Researcher: The target is thioredoxin from Eimeriidae: MPSQLVKSAQEYDAATQEGTVVVTFFATWNGPSRQIKPFVEEQSNKKEYANFKFVQVDADECPELTEREDVSSMPTLKIYKNGKCIQNLAGANVNTVSECLKKLIQAN

The starting antibody Fv is: VH: QVQLEQSGAEVKKPGSSVKVSCKASGPTSTYGSMSWVRQAPGQGLEWMGRINTYYGNTNYAQKFQGRVTFTADKSTATSYMELRSLKSEDTAVYYCARRTVKPGLFAWDVWGLGTTVTVSS VL: DIVMTQSPLSLPVIPGEPASISCRSSQSLLFGDGFTYLDWYLQKPGQSPQLLIYLVSNRASGVPDRFSGSGSGTDFTLTISRVEAEDVGVYYCLQTLSLESLTFGGGTKLEIK

Computed backbone of the complex, before any changes:
Amino acid sequence: MPSQLVKSAQEYDAATQEGTVVVTFFATWNGPSRQIKPFVEEQSNKKEYANFKFVQVDADECPELTEREDVSSMPTLKIYKNGKCIQNLAGANVNTVSECLKKLIQAN
Amino acid sequence: QVQLEQSGAEVKKPGSSVKVSCKASGPTSTYGSMSWVRQAPGQGLEWMGRINTYYGNTNYAQKFQGRVTFTADKSTATSYMELRSLKSEDTAVYYCARRTVKPGLFAWDVWGLGTTVTVSS
Amino acid sequence: DIVMTQSPLSLPVIPGEPASISCRSSQSLLFGDGFTYLDWYLQKPGQSPQLLIYLVSNRASGVPDRFSGSGSGTDFTLTISRVEAEDVGVYYCLQTLSLESLTFGGGTKLEIK
């Protein structure tokens, strides 16, 4: 399922209210962000993650949201379950994201 | 541009408490991470902790754990630092500082003017 | 806590000459995102601190080209290529590796002689 690019705090809140939502905060100037974006998009299309919603936030376009959510490094991955943030991975990379997603499947 | 207005100078007795306010104004004044930093006379900068002004969660420096409380009132864009059981070594200027997120910048770049707290018997 | 050590404590300089300030951290400030979380601040006499350099080497808006930062891992340097009278004050390094614990260096007082 293709990821959704959100551009405001209102869109973010609506996008994270229900279900299991994987959020990626990225910056286009950041090398690790450029690596993680295509990896997360690939994961979003895998059948084992079909029940997850994937959301992306450009930190430069959403500075107030980025501040509100305590994002201090790029990229940062956040996991929501029914509106509640249950995981925060600052400085996420391919390996830590892959492990996080696999644990989400196993834990329910 | 965000501006931080701090409350006025205070003179306190040992054993009492002080509550310093920091009001944010400007286009992005409602949300953000706010740090409190103090500076004793002739001394360096000492980070006390921070608060997320939207959610209210805090991180306190170990030295101040148990003696300090940060709060925030979103409706007035005002953050507060309360320091309890004051001692003479708490005499300092207390600054609030806000983190700004913008292209290539995750830094504490907006500072209040400071609030002088004098603890004397 | 990460300990930040600055040297020298005091730095008298002649206007027009270069100055260099050292900051050392007790552990690497390089994070998994590829950035090194070391900032520099200047506090001019009677003023609040102001940001000079962020993420080791990036000048904040309005900071003159004569200020530059360098370093990696645990060793960092702020350099002023030609000191001017307006540069007097106390320089602090700050580690910002996480929001849970920030640590300032002890400060370096730059004075004109």

How does it sit?

Modeller: Every structure and binding outcome here is a computational prediction, not a measurement. Numbering runs sequentially along each chain. VH covers the target's acidic helix and the following loop: VH Arg99 forms a salt bridge with target Glu67, while VH Arg50, Asn52 and Asn57 converge on target Asp70. VL CDR-L1 lies against target Trp29 and Ser72 to Met74.

Researcher: Does VH Val101Asn sacrifice binding strength?

Modeller: Yes, predicted strength falls sharply, and no reliable pose emerges. In CDR-H3, valine rests against target Thr66 and Glu67, and its backbone hydrogen-bonds to Glu67. Asparagine has the same backbone, so the problem is probably a polar side chain replacing nonpolar packing.

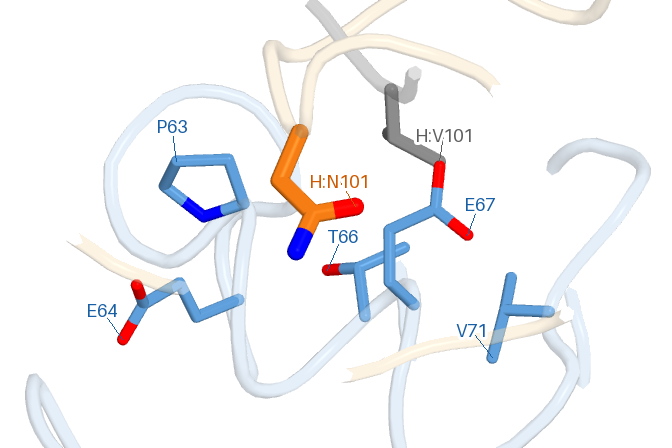
VH Val101Asn overlaid on the earlier pose near target Thr66 and Glu67, with the old side chain gray, the new orange and target residues blue. These views use one predicted model apiece and draw its polar contacts as dashes; the text goes by what most predictions agree on, which may be fewer bonds.

Researcher: Does VH Gly104Ile tend to improve or spoil binding?

Modeller: It tends to spoil it, in the prediction. Isoleucine packs against target Trp29, which glycine only grazes, but VH Asn57 loses target Asp70 and VH Val101 loses target Thr66. CDR-H3 may need glycine's flexibility here.

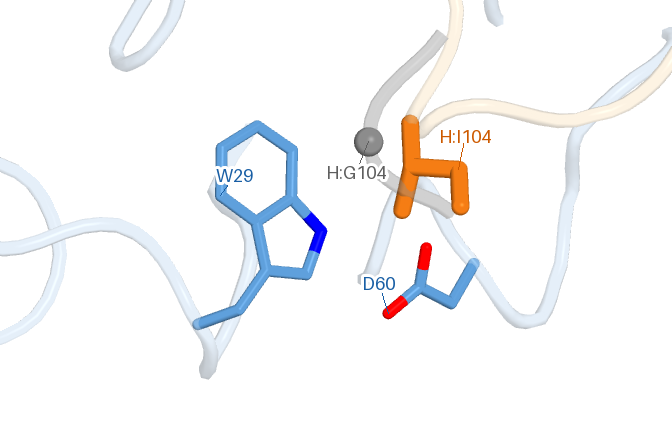
VH Gly104Ile beside target Trp29 and Asp60.

Researcher: True or false: with VH Thr28Met, the mutant binds less well than the incumbent, our best design so far.

Modeller: False; it is predicted to bind about as well. This CDR-H1 position extends its contact from target Glu64 to Pro63 and Glu67. However, hydrogen bonds from VH Asn57 and VL Tyr37 disappear, perhaps cancelling the gain. Threonine stays.

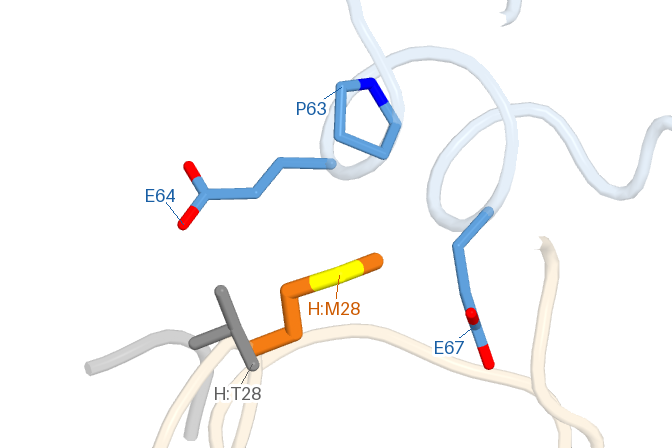
VH Thr28Met with target Pro63, Glu64 and Glu67.

Researcher: Is the VL Phe35Gln mutant going to bind worse?

Modeller: No, about equally, as modelled. Phenylalanine lies against target Trp29, whereas glutamine only brushes Trp29 and Asn30, and some contacts shift elsewhere. The aromatic pairing seems dispensable, though the incumbent stands.

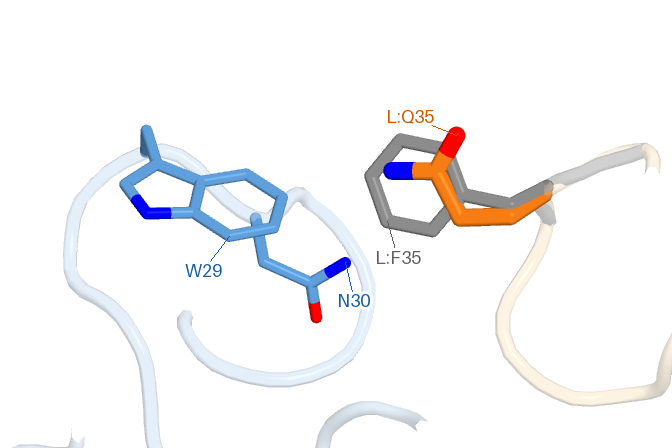
VL Phe35Gln near target Trp29 and Asn30.

Researcher: Is binding lost with VH Asn52Lys?

Modeller: Yes, predicted binding declines steeply, with no trustworthy placement. This CDR-H2 asparagine hydrogen-bonds to target Asp70 and the backbone of target Arg68. Lysine's charge suits an acidic patch, but it is probably too long to reproduce those bonds.

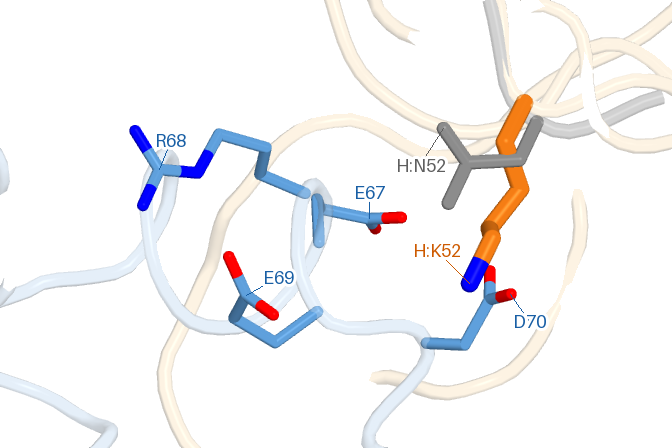
VH Asn52Lys overlaid on the earlier pose by target Arg68 and Asp70.

Researcher: Would VH Asn52Asp make a stronger or weaker candidate?

Modeller: Far weaker, the prediction suggests, again without a dependable pose. Aspartate keeps the size but cannot donate the amide's hydrogen bonds, and would put negative charge beside target Asp70. Together, these two mutants suggest a need for a short donor.

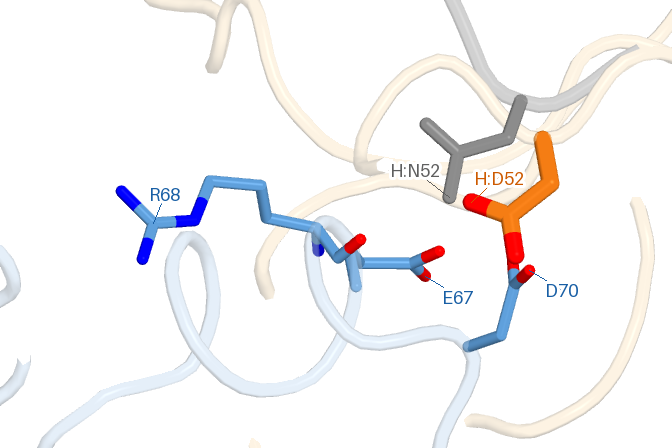
VH Asn52Asp overlaid on the earlier pose by target Arg68 and Asp70.

Researcher: Does VH Tyr55Phe cost binding strength?

Modeller: Yes, heavily in the prediction, which leaves the pose uncertain. This CDR-H2 tyrosine lies against target Arg68 and Glu69 and hydrogen-bonds to Glu69. Only the hydroxyl is removed, so that bond likely matters.

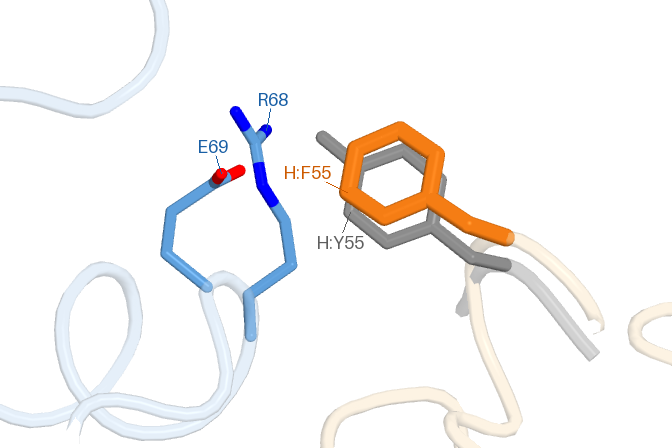
VH Tyr55Phe with target Arg68 and Glu69.

Researcher: Does VL Tyr37Leu help or harm binding?

Modeller: It is expected to harm it greatly, and no convincing pose is found. Tyrosine reaches from CDR-L1 to hydrogen-bond with the backbone of target Ser72. Leucine is shorter and has no polar tip, which may explain the drop.

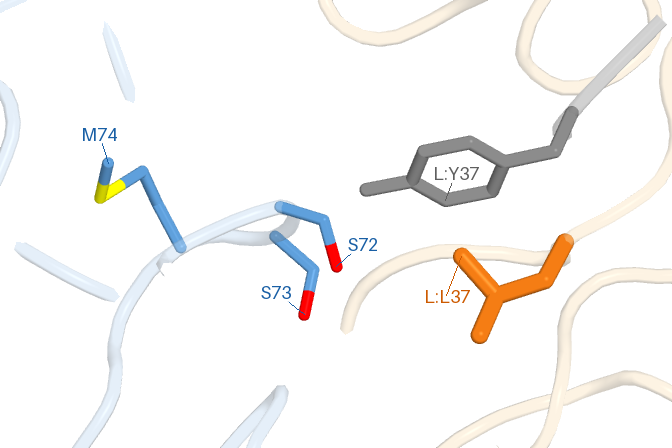
VL Tyr37Leu near target Ser72, Ser73 and Met74.

Researcher: True or false: VH Arg99Ala binds less well than the incumbent.

Modeller: True, far less well by prediction, with the pose unresolved. Besides its salt bridge, arginine packs against target Glu67 and Ser72 and hydrogen-bonds to the backbone of target Val71. Alanine surrenders both charge and bulk, so either could be responsible.

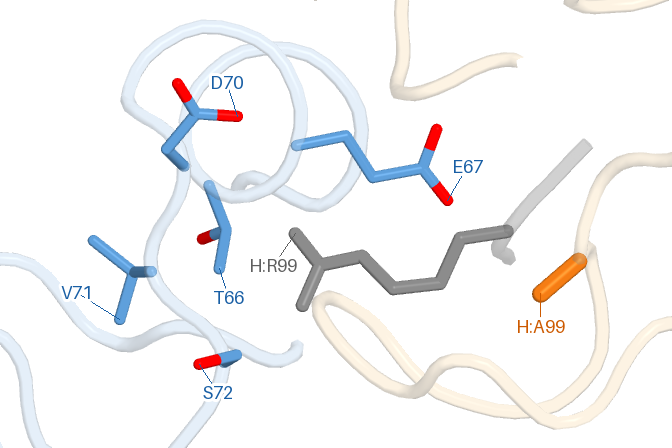
VH Arg99Ala with target Glu67, Val71 and Ser72.

Researcher: Will VL Asp33Asn bind worse?

Modeller: Yes, much worse as computed, and it cannot be placed reliably. Aspartate sits against target Ser73 and Met74, hydrogen-bonding to the Met74 backbone. Asparagine is similar in shape, so the carboxylate, a stronger acceptor, seems important.

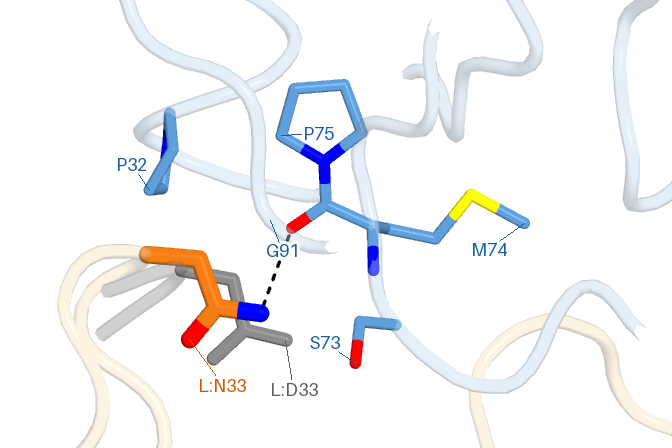
VL Asp33Asn by target Ser73 and Met74.

Researcher: Is binding lost with VL Asp33Lys?

Modeller: Yes, modelled binding drops sharply, with no credible pose. Lysine reverses the charge, adds length and cannot accept a hydrogen bond from target Met74. That fits the same apparent need for a compact carboxylate.

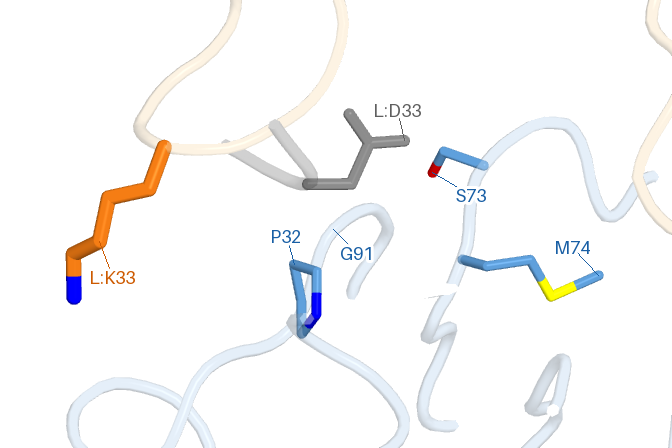
VL Asp33Lys overlaid on the earlier pose by target Ser73 and Met74.

Researcher: Would VL Tyr37Arg be a stronger or weaker candidate?

Modeller: Stronger, the model suggests, and it becomes the incumbent. Arginine keeps the hydrogen bond to the backbone of target Ser72. VH Pro103 gains contact with target Ala59, while VH Tyr31, Asn57 and Val101 each lose a contact. Unlike leucine, arginine is a long donor, and its charge may suit this acidic surface.

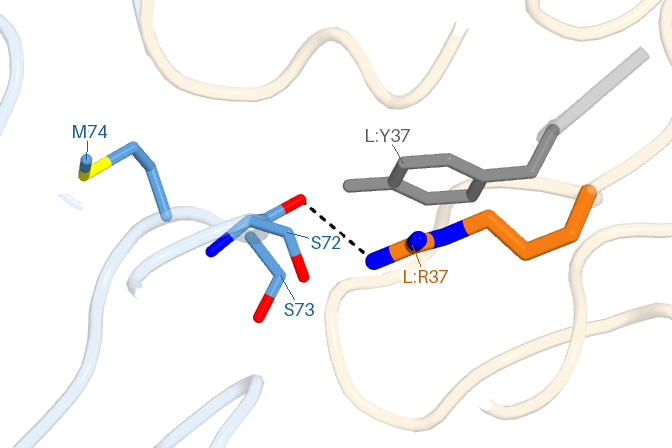
VL Tyr37Arg with target Ser72, Ser73 and Met74.

Researcher: Does VH Arg99Trp sacrifice strength?

Modeller: No, predicted strength improves, so it joins VL Arg37 in the incumbent. Tryptophan still packs against target Ser72, and neighbouring VH Arg98 takes over the salt bridge to target Glu67. VH Ser29 gains target Glu64 and VH Val101 regains target Thr66, though VH Tyr55 and Pro103 each shed a contact. Given the alanine result, position 99 seems to need bulk more than charge.

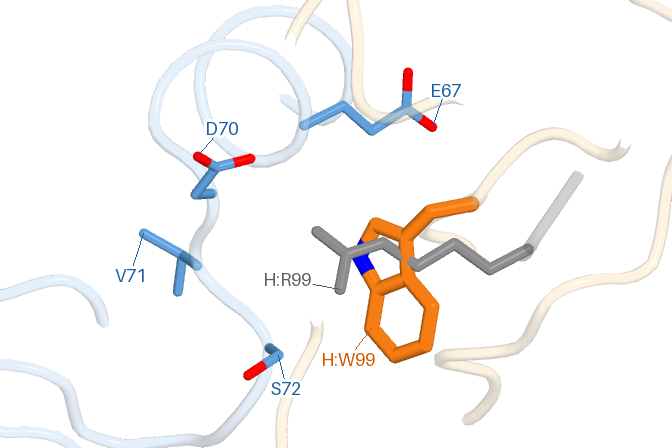
VH Arg99Trp with target Glu67, Asp70, Val71 and Ser72.

Researcher: Does VL Phe35Tyr tend to improve or spoil binding?

Modeller: Neither, by prediction, so phenylalanine stays. The ring still meets target Trp29, and the hydroxyl adds a hydrogen bond to target Asn30. That bond may merely replace one with water.

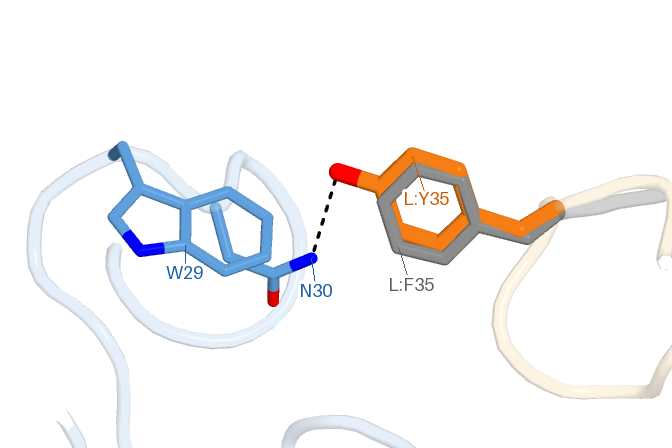
VL Phe35Tyr with target Trp29 and Asn30.

Researcher: True or false: VH Val101Lys falls short of the incumbent.

Modeller: True, it is predicted to bind far less well. Valine now packs against target Pro63, Thr66 and Glu67. Lysine merely skims Pro63 and loses the backbone hydrogen bond to Glu67, while VH Ser29 loses target Glu64. As with asparagine, a compact nonpolar group seems preferable, despite the nearby acids.

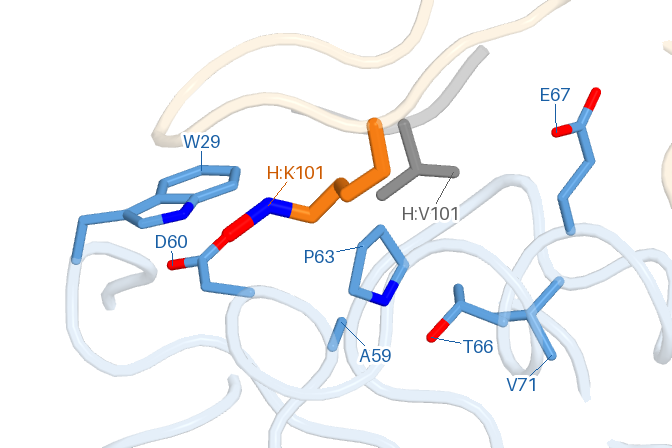
VH Val101Lys near target Pro63, Thr66 and Glu67.

Researcher: Is VH Pro103Gly going to bind worse?

Modeller: No, better in the prediction, and it is kept. Proline's packing against target Asp60 gives way to backbone hydrogen bonds from VH Gly103 to target Trp29 and from VH Gly104 to target Asp60. VH Ser33 and Trp99 also gain contacts with target Asp70, while VH Phe106 leaves target Trp29. Removing the ring plausibly lets CDR-H3 settle closer.

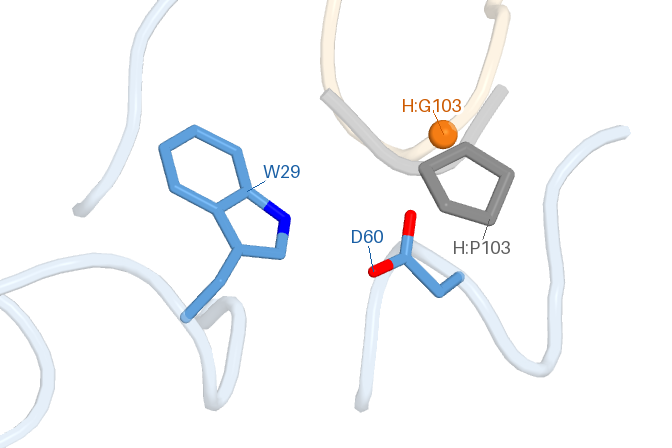
VH Pro103Gly with target Trp29 and Asp60.

Researcher: Which design is best overall?

Modeller: The one combining VL Tyr37Arg, VH Arg99Trp and VH Pro103Gly, predicted to bind far better than the start and with a confidently modelled interface: VH: QVQLEQSGAEVKKPGSSVKVSCKASGPTSTYGSMSWVRQAPGQGLEWMGRINTYYGNTNYAQKFQGRVTFTADKSTATSYMELRSLKSEDTAVYYCARWTVKGGLFAWDVWGLGTTVTVSS VL: DIVMTQSPLSLPVIPGEPASISCRSSQSLLFGDGFTRLDWYLQKPGQSPQLLIYLVSNRASGVPDRFSGSGSGTDFTLTISRVEAEDVGVYYCLQTLSLESLTFGGGTKLEIK

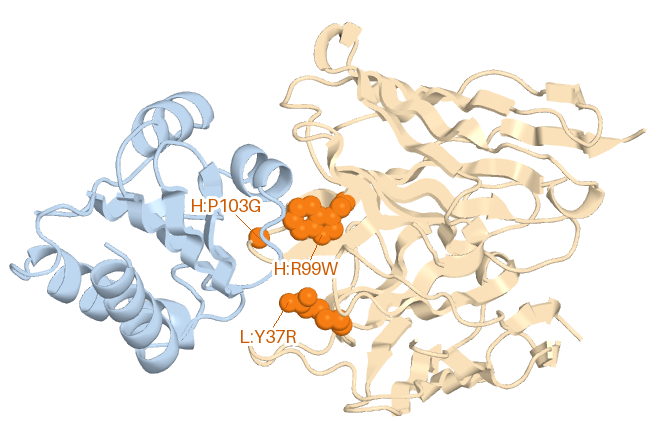
The final complex, with the target pale blue, the binder pale orange and the changed side chains as orange spheres.

Researcher: What does this target want from a binder?

Modeller: The predictions favor precise polar partners along target Glu67 to Met74: a short amide at VH 52, tyrosine's hydroxyl at VH 55, a carboxylate at VL 33 and a long donor, preferably arginine, at VL 37. VH Arg50 and Arg98 supply salt bridges to target Asp70 and Glu67, respectively. In CDR-H3, they favor bulk at VH 99, compact nonpolar valine at VH 101 and glycines at VH 103 and 104.

VH 28 and VL 35 appear tolerant, and extra contacts there bring no predicted gain. Avoid stripping the key polar groups, shrinking VH 99, enlarging VH 104 or adding lysine simply because the surface is acidic.